Minibinder substitutions against a Parvibaculum PAS domain protein

A single tryptophan lies in the strands of this site, among hydrophobic side chains, two arginines and two glutamates. The target is a PAS domain-containing protein from Parvibaculum sp., possibly just one domain of it, and the binder has 65 residues. All structures and binding effects here come from prediction, not experiment.

Target: MSIDELEDVKEDFRSGRGPELLDAPSHPTVARLHAYLEQKRQGRPFTDRGDIRPAEIAPLLPHLVVLDVLDGGNDFRVRIWGTALVELMREERTGQLLSEFGREPRIPTDATELRRRWLTISKLTLKRREAIFFRSPTVSPKRAFMTYHGMFAPLTAGNAEIGQIFGIMVSVLHTGRQK

Starting binder: SEELERLKEKEKKLGEAVQNMKRNFERNKDEMDKDDRDWFLDFVAAYIEHYAKIARERKEEARRQ

Backbone model:
Amino acid sequence: MSIDELEDVKEDFRSGRGPELLDAPSHPTVARLHAYLEQKRQGRPFTDRGDIRPAEIAPLLPHLVVLDVLDGGNDFRVRIWGTALVELMREERTGQLLSEFGREPRIPTDATELRRRWLTISKLTLKRREAIFFRSPTVSPKRAFMTYHGMFAPLTAGNAEIGQIFGIMVSVLHTGRQK
Amino acid sequence: SEELERLKEKEKKLGEAVQNMKRNFERNKDEMDKDDRDWFLDFVAAYIEHYAKIARERKEEARRQ
């Protein structure tokens, strides 16, 4: 899938307002994980999962999502799904494949859009081979006062190829005028 | 109080997360090598420690109330 095709898929998500790509973290919590991963990377092409000491990022753990890369990036499995993500999305997804998102939803869900959003960002992270920062408005009119801030970063996992994505997502309430 | 109720909810959700991670580990451990299992268990331990901190904070808040 080309970069142009990925951008087209993201535009197809636009009715649910897909992610806006950013040059830098848009939230302090996202910036904290990014800085931590950069410190561990020490100039190598990638941080390795073995460099991570979860106790050193304990306050970030509720917001964390870690994905295993499967089948060369054709699918991904949730290894870590933080408690804030459970609250944010009303779903516990530990152990699920991204291709299975929305299969048996606890609340009404556009499953096709959900899967496309998660797969698009994850595949883009692998293609870019670097951290991807994003900001995403909510897809629900009832939650139009929320904006998601996030990052997906590629990591090696004990070998030379990217084996995991370390992600972080936080929500921010907007109290101002919305258009 | 609102702070006590907030801490109670955090504690509940962290406890559920720990249980879910334990179940996921048991389901998948045969597909993991030793380094992968050790890595994953480090995250479980970090969640348990964070959970313990929240439980202590809840108890302190309840004592003040």
């Amino acid at each position: 899938m080309s970069i142009d095709e990925l951008e087209d898929v993201k535009e197809d998500f636009r009715s649910g307002r897909g992610p806006e790509l950013l040059d830098a973290p848009s939230h302090p919590t996202v910036a904290r994980l990014h800085a931590y991963l950069e410190q561990k990377r020490q100039g190598r092409p990638f941080t390795d999962r073995g460099d991570i000491r979860p106790a050193e990022i304990a306050p970030l753990l509720p917001h964390l999502v870690v994905l295993d890369v499967l089948d060369g990036g054709n699918d991904f499995r949730v290894r870590i799904w933080g408690t804030a993500l459970v609250e944010l999305m009303r779903e516990e997804r530990t152990g699920q494949l991204l291709s299975e998102f929305g299969r048996e939803p606890r609340i009404p869900t556009d499953a096709t859009e959900l899967r496309r959003r998660w797969l698009t960002i994850s595949k883009l992270t692998l293609k870019r081979r670097e951290a991807i920062f994003f900001r995403s408005p909510t897809v629900s009119p009832k939650r139009a006062f929320m904006t998601y801030h996030g990052m997906f970063a590629p990591l090696t996992a004990g070998n030379a190829e990217i084996g995991q994505i370390f992600g972080i997502m936080v929500s921010v309430l907007h109290t101002g005028r919305q258009k | 109080s609102e702070e006590l109720e907030r801490l109670k909810e955090k504690e509940k959700k962290l406890g559920e997360a720990v249980q879910n991670m334990k179940r996921n580990f048991e389901r998948n451990k045969d597909e993991m090598d030793k380094d992968d299992r050790d890595w994953f268990l480090d995250f479980v331990a970090a969640y348990i420690e964070h959970y313990a901190k929240i439980a202590r904070e809840r108890k302190e808040e309840a004592r003040r109330q």

Initially, the binder's first helix meets target E92 and T94 through N20 and N24. On its second helix, D36 pairs with target R49 and R79, while W39, F40, F43 and Y47 cover a largely hydrophobic patch that includes target P54, L61, I80 and F166. Substitutions are always in the binder. Each mutant is built on and compared with the reference, the best design so far.

With K13N/M21G, computed binding goes down. Position 13 only grazes target T83 and E87 either way, and glycine gives up methionine's faint contact with target I80. Asparagine and glycine both favor helices less than the residues they replace, which may matter more than these small contacts.

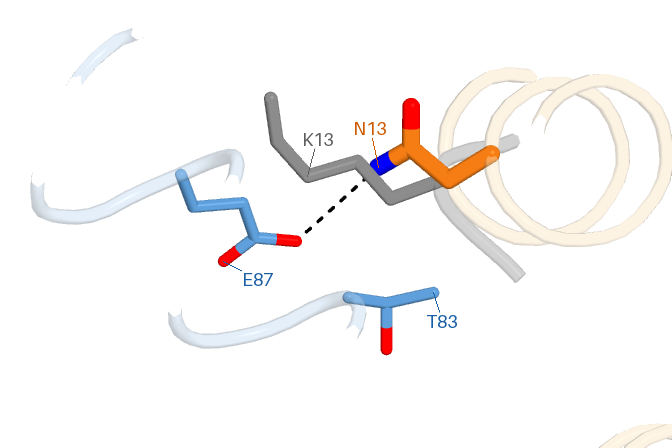
K13N beside target T83 and E87, with the old side chain gray, the new one orange and target residues blue. Each close-up shows one of several predicted models, with close polar atoms joined by dashes; the discussion ignores those that don't recur across predictions.

A17K/M32D makes the modelled interaction much stronger and becomes the reference. Alanine merely brushed target T83. Lysine packs against it, forms a salt bridge with target E92, and hydrogen-bonds to target T94 and the W81 backbone. Loop residue D32 makes no lasting contact, so the lysine is the likelier cause, though it is not tested alone.

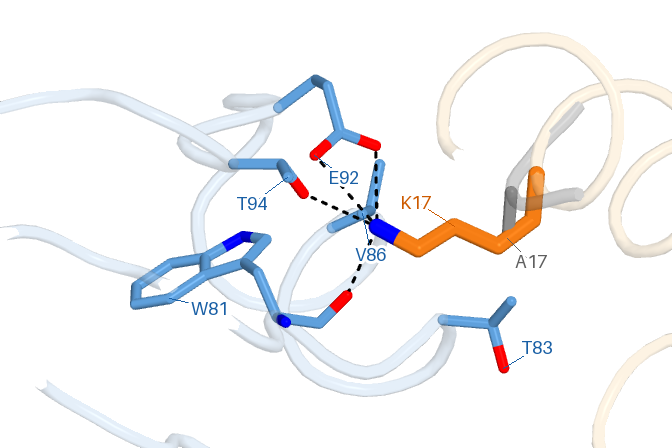
A17K with target W81, T83, V86, E92 and T94.

D35G/W39F comes out behind in the prediction. Phenylalanine keeps target R49 and R79 and gains F166, but loses V66, I80 and Q164. Position 35 hardly reaches the target in either form. The smaller ring or a glycine loosening the second helix could be responsible.

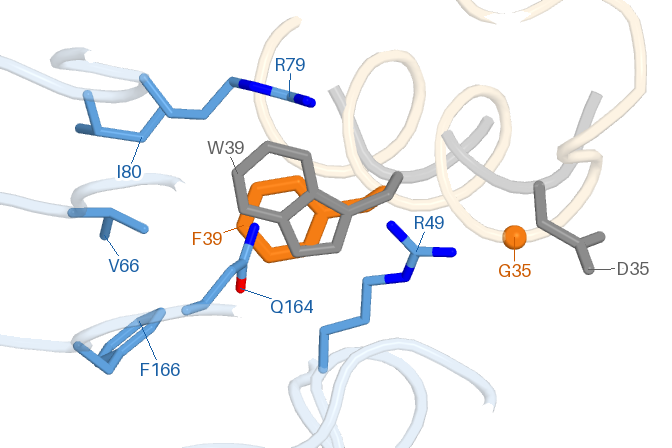
W39F and D35G with target R49, V66, R79, I80, Q164 and F166.

D35K/D36Y/F40L/F43I is far less likely to bind, by the model. K35 points to no stable partner, and Y36 trades salt bridges with target R49 and R79 for hydrogen bonds to D68 and Q164. L40 scarcely reaches target R79 and I80, while I43 loses L61 and F166. Thinner packing across the hydrophobic patch is a plausible cause.

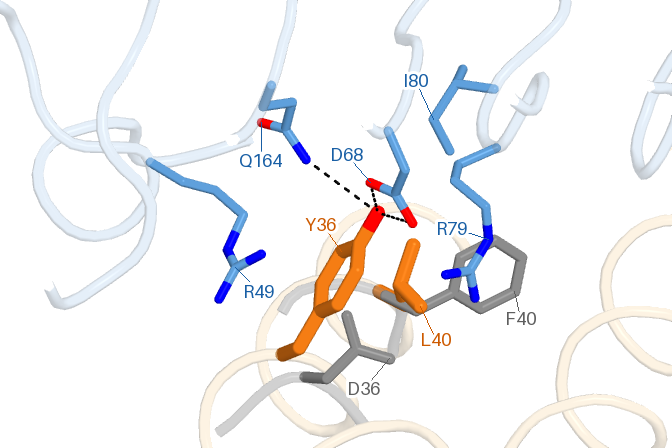
D36Y and F40L with target R49, D68, R79, I80 and Q164.

Computed binding falls sharply with K17R/N20R/N24I/D36S. R17 reproduces the lysine's contacts, R20 adds another salt bridge to target E92, and I24 still rests on target T94. S36 exchanges both arginine salt bridges for a hydrogen bond to target R49, although binder D32 picks up R79. The contacts do not readily explain so large a drop.

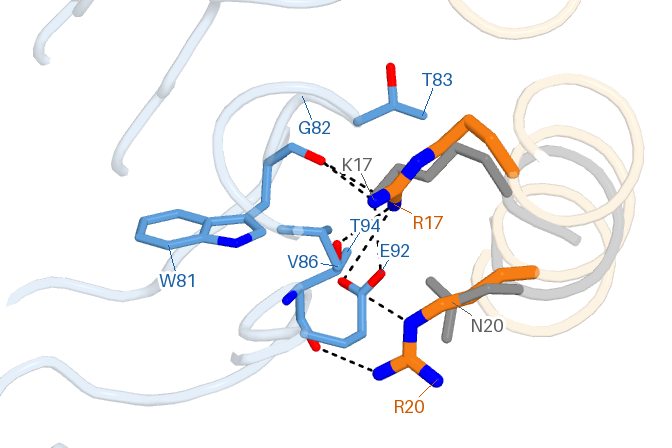
K17R and N20R with target W81, G82, T83, V86, E92 and T94.

For D36Q/D42Y, the modelled interaction gets much weaker. The mutant cannot be placed reliably, so its contacts are unknown. It removes two negative charges, one paired with target R49 and R79, and puts a bulky ring where aspartate lay against target P54.

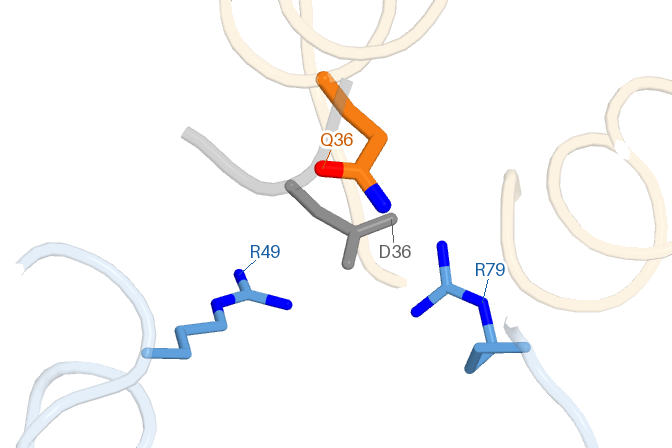
D36Q near target R49 and R79, with the mutant laid onto the reference pose.

K17A/F43W lands far behind in the prediction. Alanine retains packing on target T83 but loses the salt bridge and both hydrogen bonds. Tryptophan keeps all of phenylalanine's partners and adds target L64. This points toward the missing lysine, although the larger ring may carry its own cost.

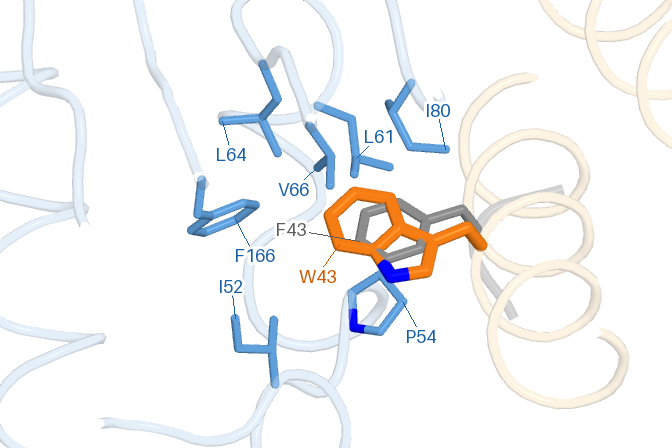
F43W among target I52, P54, L61, L64, V66, I80 and F166.

K13L/D36E/W39F/H50L is more likely to bind, by the model, and takes over as the reference. L13 trades a salt bridge with target E87 for packing on T83 and E87. L50 settles on target P62, which histidine only skimmed. F39 gains target F166 while releasing R79 and I80. E36 barely reaches the arginines, but the repulsion between D36 and target D68 is gone, and binder D32 now pairs with R79. W39F also appeared in a weaker mutant, so its effect may depend on its companions, and no single substitution can take the credit.

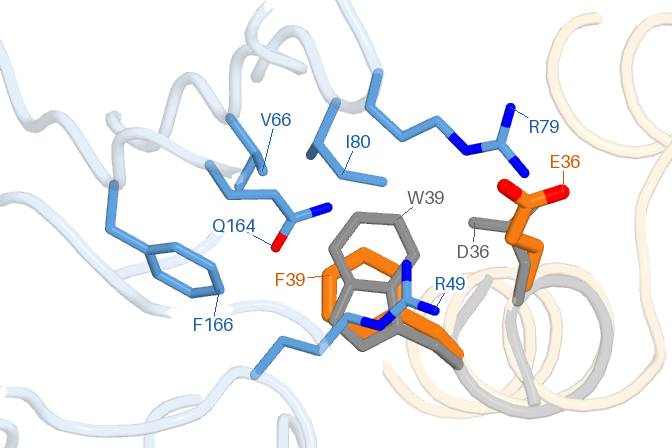
W39F and D36E with target R49, V66, R79, I80, Q164 and F166.

D32R/F43L sends computed binding steeply down. The charge reversal replaces a salt bridge to target R79 with two positive groups close together. Leucine keeps target P54, L61 and I80 but misses L64 and F166, and the first helix also loses packing. Both substitutions could contribute.

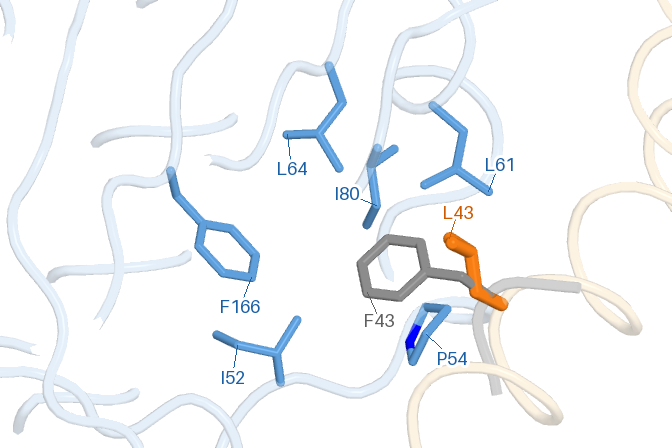
F43L among target I52, P54, L61, L64, I80 and F166.

The modelled interaction also gets much weaker with F39G/L50A. Glycine abandons the ring's contacts with target R49, V66, Q164 and F166, and alanine no longer holds target P62. The second helix thus loses packing at two separate points, and glycine may destabilize it too.

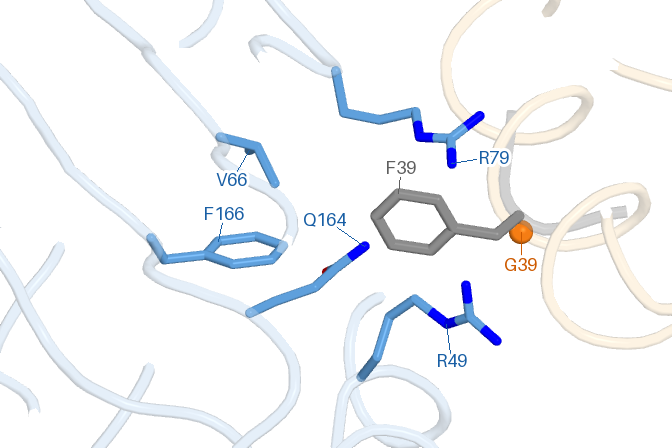
F39G with target R49, V66, R79, Q164 and F166.

M21A/E36L/F43L/Y47D is much less likely to bind, by the model, and has no dependable pose. M21 and E36 had only marginal contacts, whereas F43 lay in the hydrophobic patch and Y47 both packed on target L61 and hydrogen-bonded to its backbone. A short, charged aspartate probably suits that spot poorly.

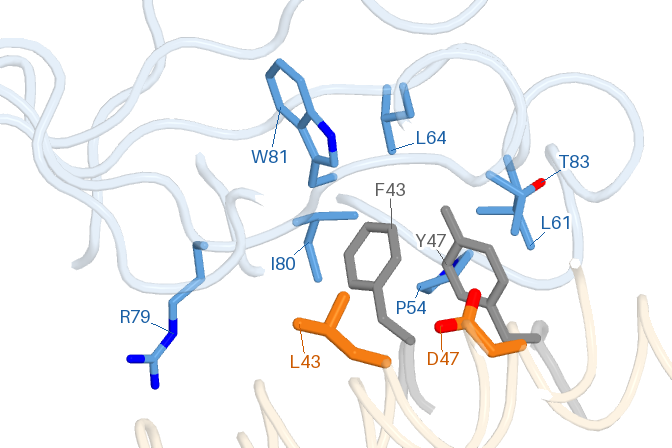
F43L and Y47D near target P54, L61, L64, R79, I80, W81 and T83, with the mutant laid onto the reference pose.

N20L/F43M comes out about level in the prediction, so the reference stands. Leucine adds target T94 to the existing E92 contact. Methionine keeps only target P54 and L61, while binder E36 gains a salt bridge to R49. Either the gains offset the losses or a flexible methionine is an adequate substitute here.

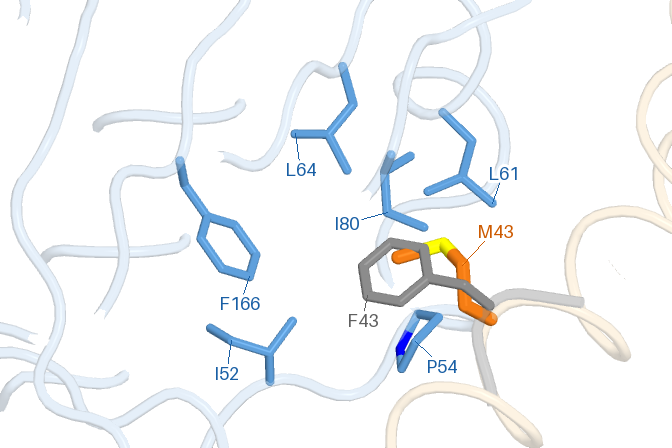
F43M among target I52, P54, L61, L64, I80 and F166.

With N20S/F43I, computed binding goes down a long way. Serine hardly touches target E92, and isoleucine retains just target P54 and I80. Since methionine also sheds contacts without a net penalty, lost packing at 43 is an incomplete explanation. Isoleucine's branched shape or the smaller residue at 20 may make the difference.

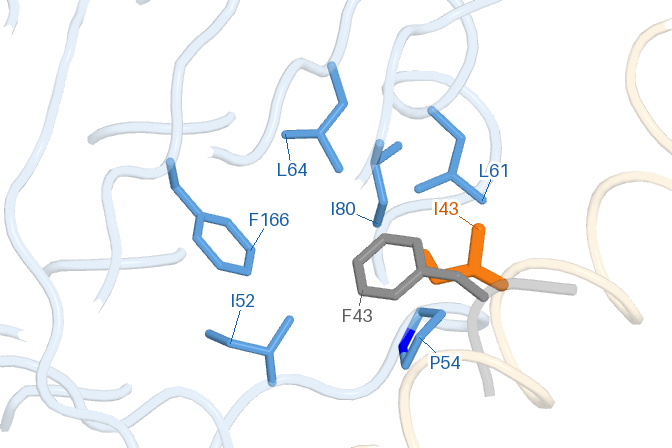
F43I among target I52, P54, L61, L64, I80 and F166.

L13N/D42V falls far behind in the prediction. Asparagine loosens the packing on target T83 and E87. Valine extends from target P54 to A55, A58 and L61, but the binder shifts, and its N20 and N24 lose their packing on target E92 and T94. The local gain seems to come at the first helix's expense.

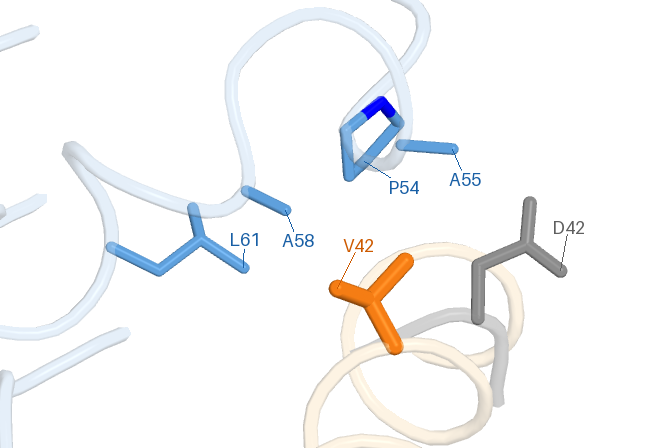
D42V with target P54, A55, A58 and L61, with the reference binder laid onto the new pose.

N20M/E36A leaves computed binding essentially unchanged and is not kept. Methionine covers target T94 as well as E92. Alanine gives up little, since E36 was only loosely engaged, and binder D33 forms a salt bridge with target R49. Neighboring acids can apparently serve the arginines instead.

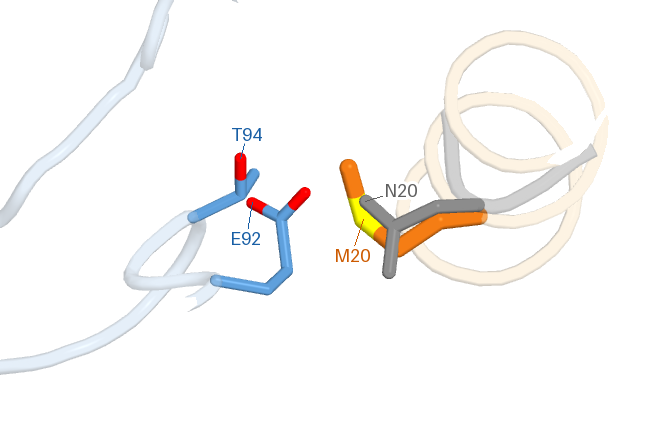
N20M beside target E92 and T94.

The modelled interaction holds steady with N24L/F39N, and the reference stays. Leucine adds target G95 to its T94 contact. Asparagine loses target V66, Q164 and F166 but packs on R49 and hydrogen-bonds to its backbone. New hydrogen bonds from binder N20 and R27 may help compensate, so a ring at 39 is not required in every setting.

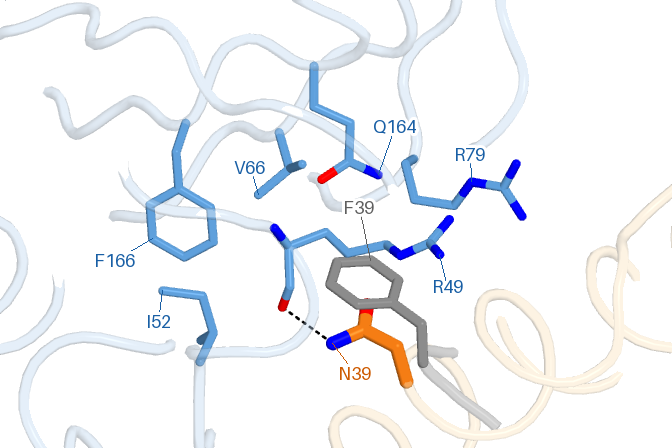
F39N with target R49, I52, V66, R79, Q164 and F166.

N24K/D42L is less likely to bind, by the model. The new side chains keep the old partners, target T94 and P54 respectively, and binder F40 loses its packing on target R79. These modest changes do not clearly account for the decline.

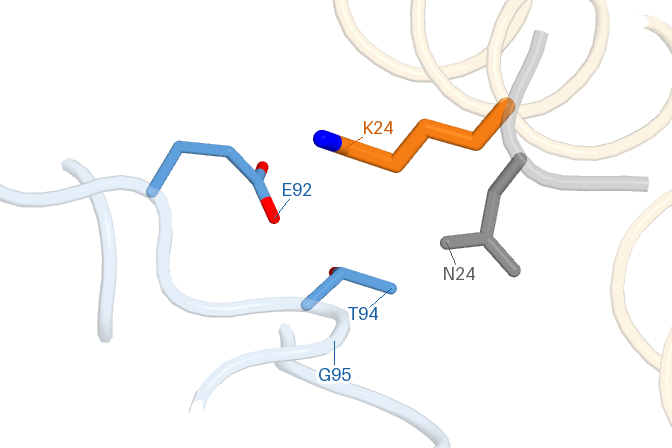
N24K near target E92, T94 and G95.

The best design overall combines A17K/M32D with K13L/D36E/W39F/H50L. It comes out far ahead of the start in the prediction, with a confidently modelled interface.

Final binder: SEELERLKEKEKLLGEKVQNMKRNFERNKDEDDKDERDFFLDFVAAYIELYAKIARERKEEARRQ

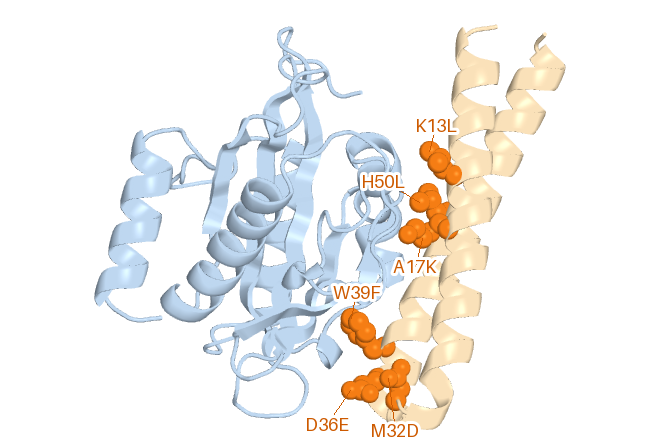
The final complex, with the target pale blue, the binder pale orange and side chains that differ from the start as orange spheres.

On the binder's first helix, the predictions favor lysine at 17, reaching target E92 and the W81 backbone, and leucine at 13 against target T83 and E87. Positions 20 and 24 appear to tolerate leucine. On the second helix, they favor phenylalanine at 40 and 43 over target I80 and the surrounding hydrophobic patch, tyrosine at 47 against L61, and leucine at 50 on P62. Position 39 appears to need a side chain that reaches target R49, with phenylalanine in the best design. An acid near target R79, supplied by binder D32, is favored, while position 36 is flexible in that background.

The predictions argue against a positive charge at 32, glycine within the helices, and leucine or isoleucine at 43. Aspartate is best left at 42, since every mutant with a hydrophobic or aromatic residue there has weaker computed binding. All these preferences are inferred from combined substitutions, so none is established for one position alone.